Tuning a minibinder against a DUF5069 protein

The target was a DUF5069 domain-containing protein from Bacteroidota, possibly a single domain of it: MASLVLLDALRRTARKLEEGAPYMWGHMGACNCGNLAQELTRLTQADIHAFAMARSGDWREQVEEYCPVSGLPIDLLIADLLQYGLTTSDLQHLEWLSDPKIKQRIPKERRDMMRHNCREDVVLYLRTWAEKLEEELLDSVALENLSKDTAPKTPSLAH

The starting design was a 63-residue helical minibinder: MSRRSREIVEGIRVIGNREDDEDEAYRYLLREFGLSPMSIAILVRIYLEDEEELEKVVSYMMQ

In silico complex, binder last:
């Protein structure tokens, strides 16, 4: 469930960026992670930016203070994103297009030209990540189906 | 690990440990390394979860 939602969000984010959605690396709501967060949550670019700039209290101890715009501090946003099967490392890798497991799927000549702050390279990274995730989901489904096929021996089809 | 990678890790550690200069470290990372506020928040969370993972992730960033 969460993995299918993430897969769809990765592809929607790539499509929207390719179609010209606002993109500004270094700005919370319009960066690599910010655009994905918009697709995974119902938060706007401005909401995400406000979360990131809200520093009521200590980053580490708690972010019990609300963001005046949305009421969700940045730590709660990050925690919400993790519910979709992301790790914090996944998010940082997305921001810098740096996960070697994703990059190795891109031909060397192309990945050597990638820049973390380039719209087109973010689109490529997102789509490559979606392909990897889809393969992993399909493999897990295929394994589960093999288990079902070998379990009960009941005639299910006329032949 | 490169000198610049160590500077990022140290800045994140300052922020994560709530040292007196955490606001200065935050502004330094934004200005000198071009890190986004989102990236800094994520890196702090990584540091608090697993400091060795922080070093690994930052190393990949700087390659």
């Amino acid at each position: 469930m969460a993995s299918l939602v993430l897969l769809d969000a990765l592809r929607r984010t790539a499509r929207k960026l390719e179609e010209g959605a606002p993109y500004m690396w270094g700005h919370m709501g319009a960066c690599n992670c910010g655009n994905l967060a918009q697709e995974l949550t119902r938060l706007t670019q401005a909401d995400i930016h406000a979360f990131a700039m809200a520093r009521s209290g200590d980053w580490r101890e708690q972010v019990e203070e609300y963001c005046p715009v949305s009421g969700l501090p940045i730590d709660l946003l990050i925690a919400d994103l993790l519910q979709y099967g992301l790790t914090t490392s996944d998010l940082q890798h997305l921001e810098w297009l740096s996960d070697p497991k994703i990059k190795q799927r891109i031909p060397k000549e192309r990945r050597d030209m990638m820049r973390h702050n380039c719209r087109e390279d973010v689109v490529l990274y997102l789509r490559t990540w979606a392909e990897k995730l889809e393969e992993e989901l399909l493999d897990s489904v295929a394994l589960e189906n093999l288990s079902k096929d070998t379990a009960p021996k009941t005639p299910s089809l006329a032949h | 690990m490169s000198r610049r990678s160590r500077e990022i890790v140290e800045g994140i550690r300052v922020i994560g440990n709530r040292e007196d200069d955490e606001d200065e470290a935050y502004r330094y990372l934004l200005r000198e390394f071009g890190l986004s506020p989102m990236s800094i928040a994520i890196l702090v969370r990584i540091y608090l979860e697993d400091e060795e993972e922080l070093e690994k992730v930052v190393s990949y960033m700087m390659q």

The site was a largely helical surface with both greasy and polar patches. The binder's third helix lay across the target's Met28, Cys33, Ile74, Ile78 and Thr88, while its fourth helix met Ser89, Gln92, His93 and Trp96. The binder's Ile15, Tyr26 and Ala41 gathered around the target's Trp59.

Every structure and effect on binding described here was computed, not measured. Each trial made one or two substitutions in the best design so far, called the baseline, and was judged against it.

The first trial was Pro37→Met in the binder's third helix, where the proline had rested against the target's Met28. Our calculations indicated that the substitution disfavored complex formation, and it was dropped. The variant had no reliable predicted placement on the target. A long, flexible side chain may have been hard to fit where a compact one had been.

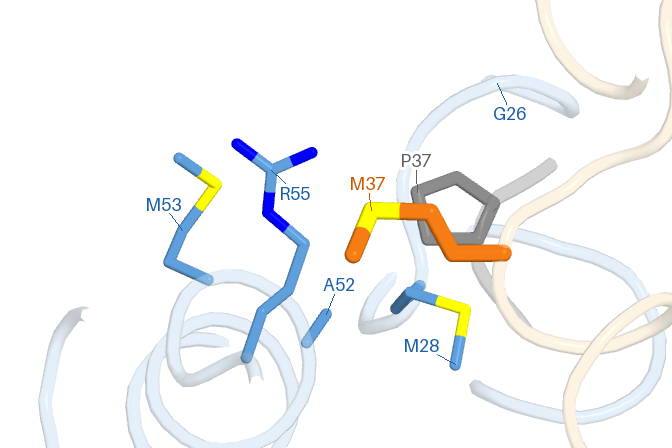
Pro37→Met, with the old side chain in gray, the new one in orange and target residues, including Gly26 and Met28, in blue. Each close-up shows one of several predicted models, with close polar atoms joined by dashes; a bond that most other predictions lack is treated as absent in the text.

Next came Glu53→His in the fourth helix, replacing a glutamate that had hydrogen-bonded to the target's Ser89. In predicted binding, the variant underperformed the baseline. Its position on the target was uncertain, but a plausible reason is that a histidine ring could not reproduce the reach and geometry with which the carboxylate met the serine.

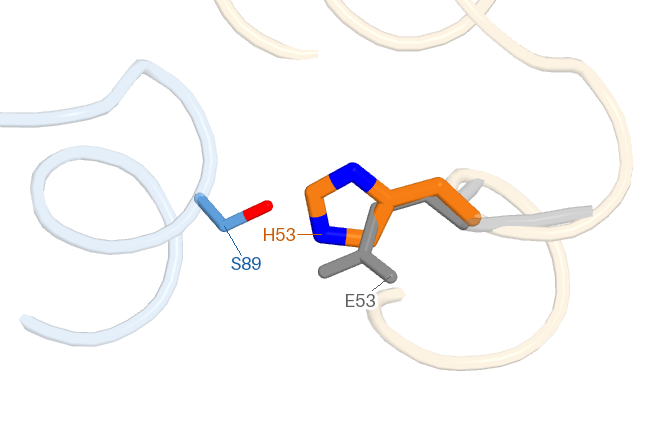
Glu53→His beside the target's Ser89, with the variant laid onto the baseline's pose.

The third trial paired Arg18→Gln with Val57→Ser. The binder's loop residue Arg18 had sat near the like-charged Arg60 of the target, while Val57, in the fourth helix, had leaned on the target's Ser89 and Gln92. Predicted affinity stayed about level, and neither substitution was kept. Gln18 lay against Arg60 and hydrogen-bonded to it, Ser57 made no lasting contact, and the binder's Leu48 picked up the target's Val69 and Ser70. Relief of repulsion may have offset lost packing, though the two effects were not separated.

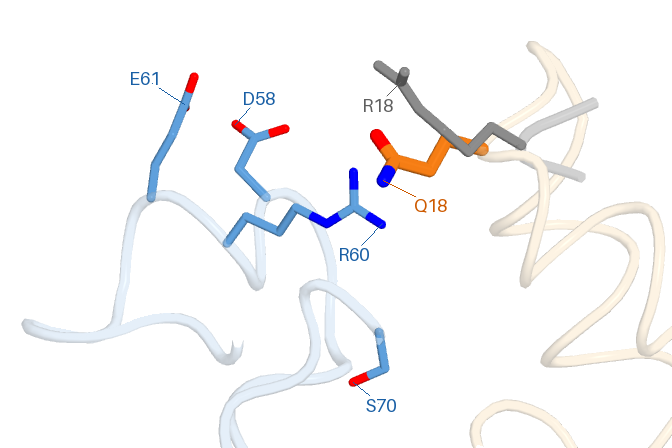
Arg18→Gln with the target's Asp58, Arg60, Glu61 and Ser70.

Ser39→Asp altered a third-helix serine that had formed a hydrogen bond with the target's Gln92. The result was predicted to be a looser partner for the target, and no dependable complex emerged. Aspartate would have brought extra bulk and a negative charge near the target's Glu95, either of which could have been unwelcome.

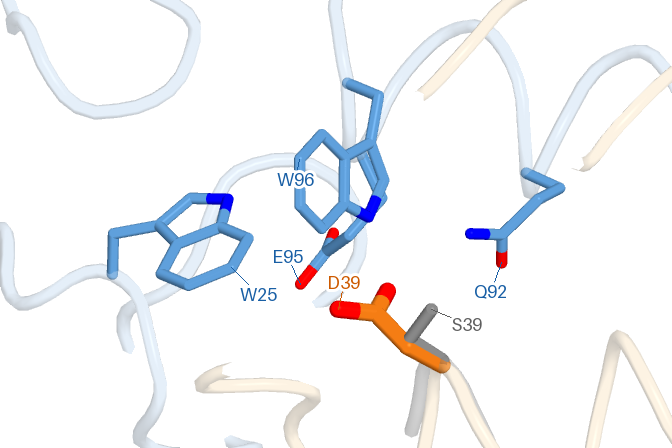
Ser39→Asp overlaid on the baseline's pose, among the target's Trp25, Gln92, Glu95 and Trp96.

A turn further along, Ile42→Ser replaced a side chain nestled among the target's Thr88, Leu91 and Gln92. The calculations indicated that this worked against complex formation, and they left the binding arrangement unresolved. A small, polar serine probably could not cover the nonpolar surface that isoleucine had buried.

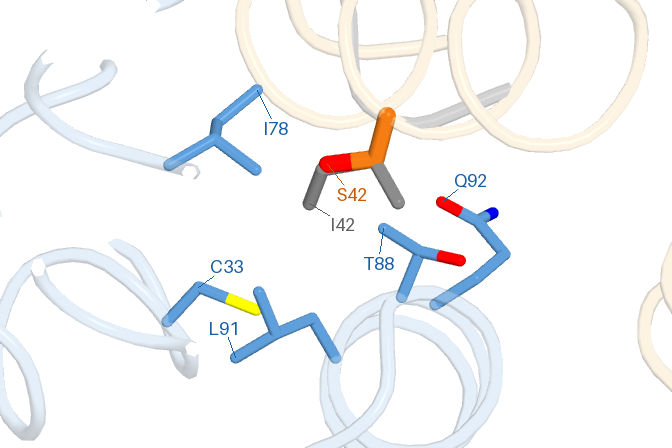
Ile42→Ser placed on the baseline's pose, with the target's Cys33, Ile78, Thr88, Leu91 and Gln92.

The sixth trial combined Ser36→Tyr and Glu53→Asp. Ser36, in the loop before the third helix, had hydrogen-bonded to the target's Glu95, as Glu53 had to its Ser89. Modelled binding fell short of the baseline, with no trustworthy structure to inspect. Tyrosine may have crowded the loop, or the shorter aspartate may have failed to reach its partner, but the blame could not be assigned to either.

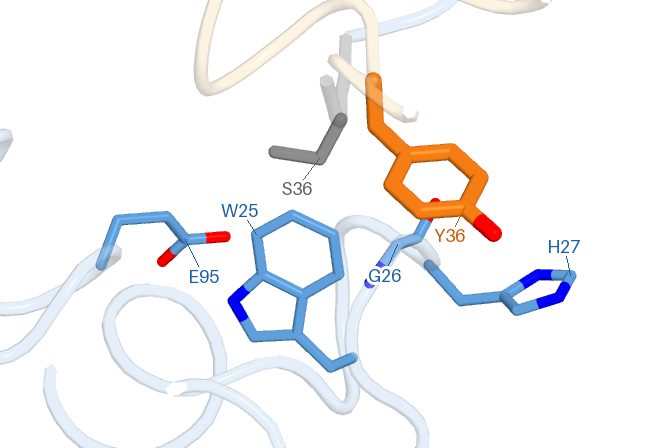
Ser36→Tyr superimposed on the baseline's pose, near the target's Trp25, Gly26, His27 and Glu95.

Arg45→Gln changed a third-helix residue that had lain against the target's Ile78 and Thr88. Predicted affinity fell, so the starting design remained the baseline. The variant could not be placed with confidence. Arginine has a long hydrocarbon stem as well as a charged tip, and the shorter, neutral glutamine may have given up both packing and attraction to the target's nearby Asp75.

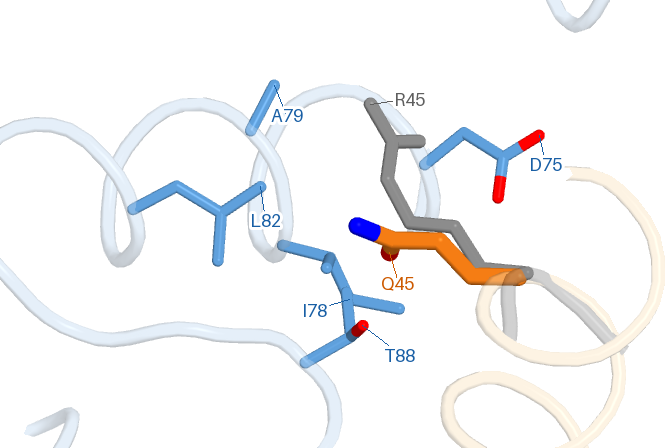
Arg45→Gln laid onto the baseline's pose, with the target's Asp75, Ile78, Ala79, Leu82 and Thr88.

Tyr60→Asp, in the fourth helix, exchanged an aromatic ring that had touched the target's His93 and Pro100 for a short acid. The variant was predicted to be a far tighter partner and became the baseline. Asp60 touched the same residues, so the contacts did not explain the size of the gain. Perhaps the ring had been an awkward fit, or a carboxylate better suited the neighboring histidine.

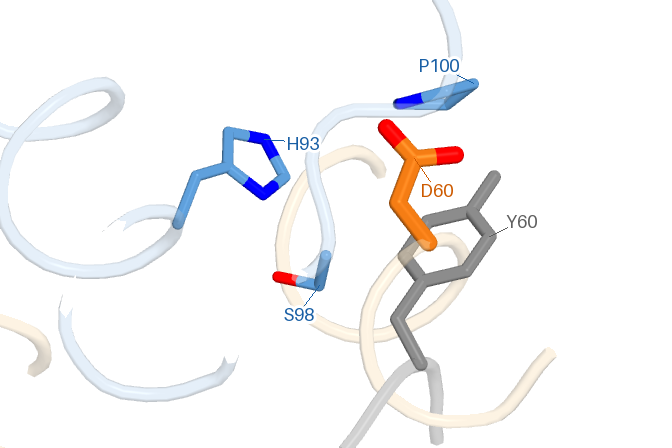
Tyr60→Asp with the target's His93, Ser98 and Pro100.

With Asp60 in place, Gly34→Asp added a side chain at a binder loop position that had only grazed the target's Trp25 and Trp96. Our calculations indicated that it favored complex formation, and it was carried forward. Asp34 settled against Trp25, and elsewhere the binder's Arg18 gained contact with the target's Trp59. The side chain probably let the loop engage a surface that glycine could hardly reach.

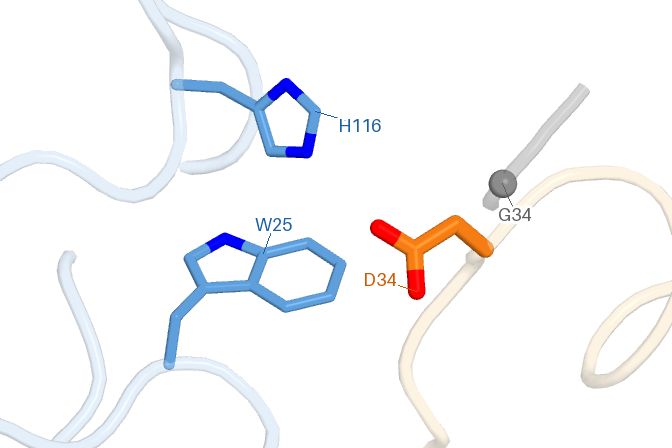
Gly34→Asp beside the target's Trp25 and His116.

Glu49→Tyr replaced a third-helix glutamate that had hydrogen-bonded to the target's Thr88. The variant underperformed the baseline in predicted binding. Tyr49 lay against the target's Tyr66 instead, and the binder's Arg18 lost touch with the target's Trp59 and Arg60. The new aromatic contact apparently did not repay the loss of the hydrogen bond and the packing elsewhere.

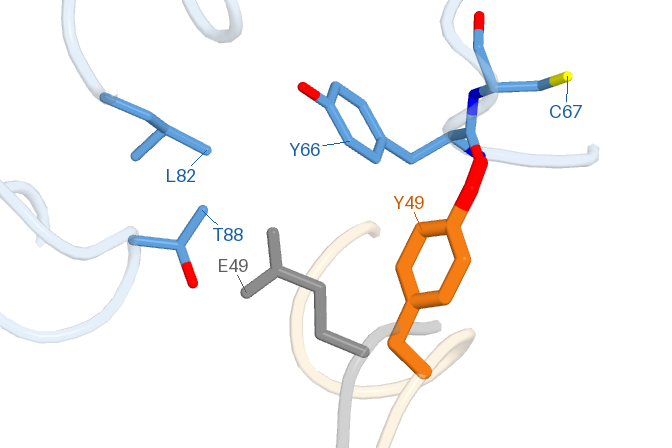
Glu49→Tyr with the target's Tyr66, Cys67, Leu82 and Thr88.

Met61→Ile came next. Near the end of the fourth helix, the methionine had pressed against the target's Gln92 and Trp96 and made a backbone hydrogen bond to the latter. Computed affinity fell sharply. Ile61 kept both neighbors but lost that bond. The binder's Met38 also parted from the target's Ile74, and Arg18 from its Arg60, although Ser39 gained a hydrogen bond to Trp96. Isoleucine branches close to the backbone and may have shifted the binder where flexible methionine had fitted easily.

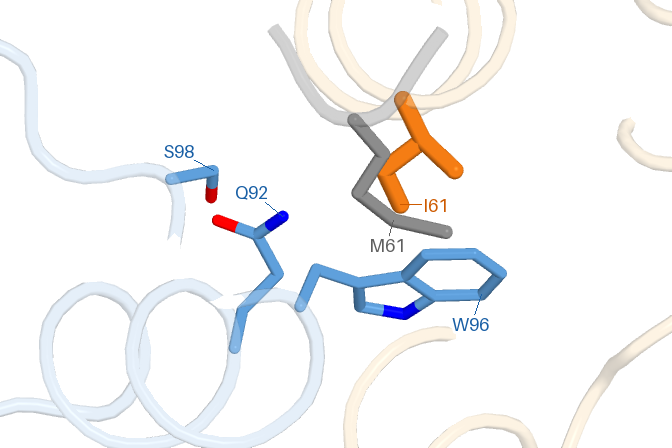
Met61→Ile with the target's Gln92, Trp96 and Ser98.

Ile46→Leu reshaped a third-helix side chain that had rested on the target's Thr88. This made the binder a tighter predicted partner, and Leu46 joined Asp34 and Asp60 in the baseline. Leucine still met Thr88, and the binder's Ile42 regained its earlier contact there, while Arg18 left the target's Trp59. Moving the branch point outward may have let the helix sit more snugly, and leucine also generally suits helices better.

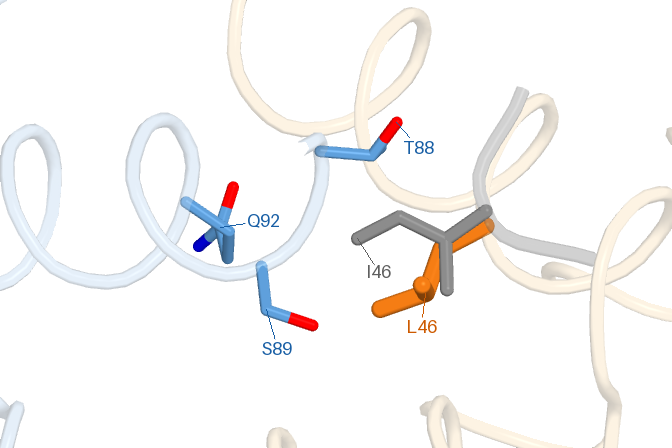
Ile46→Leu with the target's Thr88, Ser89 and Gln92.

Ser36→Glu revisited the loop serine, which by then touched the target's Trp25 as well as hydrogen-bonding to its Glu95. The calculations indicated that this strongly disfavored complex formation, and they gave no convincing bound arrangement. Facing Glu95 with another acid probably traded a hydrogen bond for repulsion. Limited room may also have mattered, which would fit the earlier variant carrying tyrosine here.

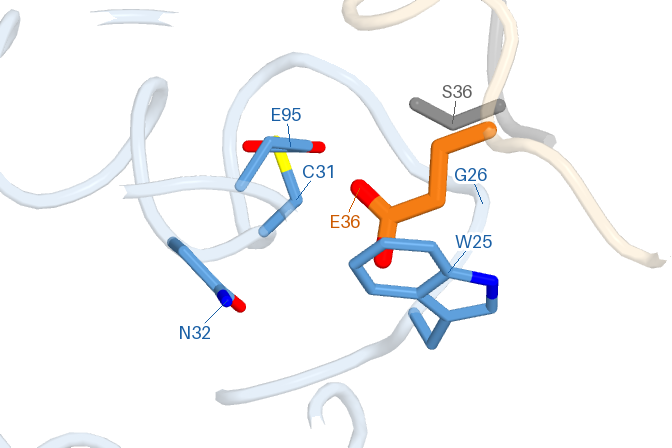
Ser36→Glu overlaid on the baseline's pose, with the target's Trp25, Gly26, Cys31, Asn32 and Glu95.

Pro37→Ala replaced a proline that, in this baseline, only brushed the target's Gly26 and Met28. Predicted binding paralleled the baseline, so proline stayed. Ala37 lightly touched Met28, and the binder's Ala41 lost contact with the target's Ile74. Taken with the methionine trial, this suggested that compactness mattered more here than the proline ring itself.

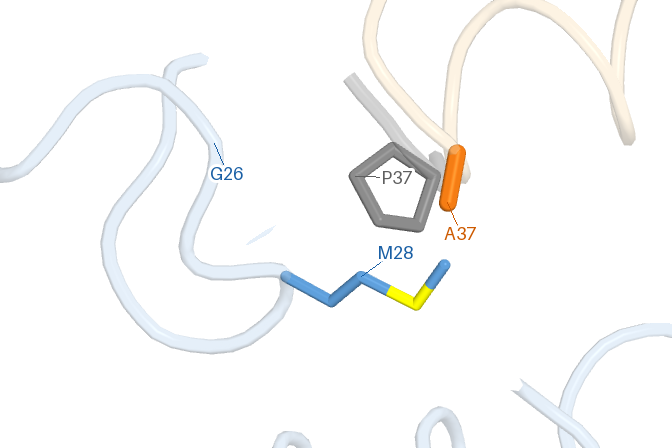
Pro37→Ala beside the target's Gly26 and Met28.

The next trial combined Asp34→Asn with Glu49→Asp. In the baseline, Asp34 made a backbone hydrogen bond to the target's Trp25 and also bonded to its His116, while Glu49 bonded to its Thr88. Expected affinity fell, and the pair was discarded. Both new residues made only glancing contacts, and the binder's Arg45 and Val57 lost the target's Ala79 and His93, respectively. Losing charge at position 34, reach at position 49, or both could have been responsible.

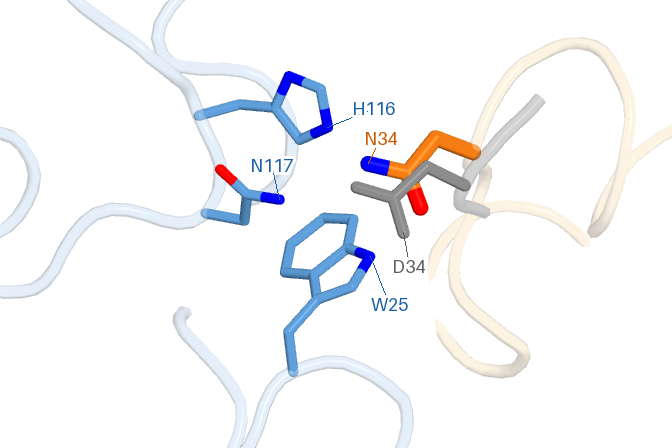
Asp34→Asn with the target's Trp25, His116 and Asn117.

Ser39→Gly and Val44→Arg were then made together in the third helix. Ser39 had hydrogen-bonded to the target's Gln92, whereas Val44 had no consistent partner. The variant was predicted to be a tighter partner, and both substitutions were kept. Gly39 only skimmed the target's Gln92 and Glu95, and Arg44 just reached its Val63. The binder's Asp34 gained a hydrogen bond to the target's Asn117, while Ala41 lost its contact with Ile74. Glycine may have made room, or arginine may have complemented an acidic surface, but neither was tested alone.

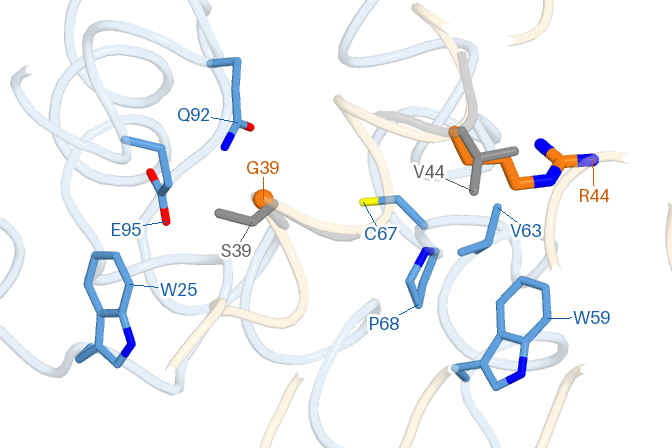
Ser39→Gly and Val44→Arg, with target residues including Trp59, Val63, Gln92 and Glu95.

Glu22→Phe changed a second-helix glutamate that had lain against the target's Trp59 and Arg60, forming a salt bridge with the arginine. Our calculations indicated that it was roughly neutral toward complex formation, and it was not adopted. Phe22 kept only the Trp59 contact, but the binder's Asp20 formed a salt bridge with Arg60, and Arg18 met the target's Val63. The neighboring acid may have covered for the one removed.

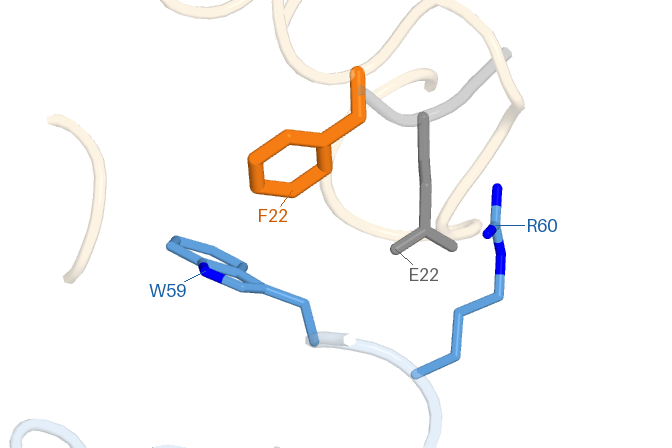
Glu22→Phe with the target's Trp59 and Arg60.

The best design overall carried Gly34→Asp, Ser39→Gly, Val44→Arg, Ile46→Leu and Tyr60→Asp. It had a confidently modelled interface and was predicted to bind far better than the start.

Its sequence was: MSRRSREIVEGIRVIGNREDDEDEAYRYLLREFDLSPMGIAILRRLYLEDEEELEKVVSDMMQ

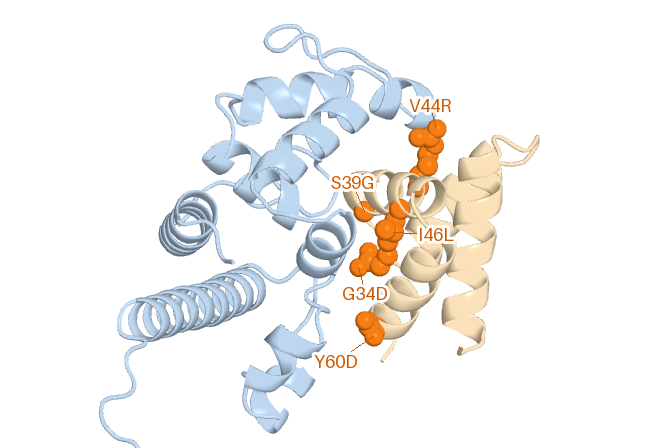
The whole final complex, with the target in pale blue, the binder in pale orange and the side chains that differ from the start as orange spheres.

Against this target, the predictions favored a binder whose third and fourth helices supplied well-shaped nonpolar packing. Met38, Ile42, Leu46 and the long Arg45 covered the target from Met28 across to Thr88, while Met61 lay on its Gln92 and Trp96. Leucine was preferred to isoleucine at position 46, and methionine was strongly preferred to isoleucine at 61. The binder's Ile15 and Tyr26 stayed against the target's Trp59, though they, like Met38, were never varied.

Around that core, the predictions favored specific polar residues on the binder: aspartate over tyrosine at 60, aspartate at 34 facing the target's Trp25, His116 and Asn117, serine at 36 for its Glu95, and glutamates at 49 and 53 for its Thr88 and Ser89. Position 37 suited a compact residue, and Gly39 and Arg44 were favored as a pair. The changes they disfavored included acids at 36 or 39, methionine at 37, serine at 42, glutamine at 45, and rings in place of the glutamates at 49 and 53.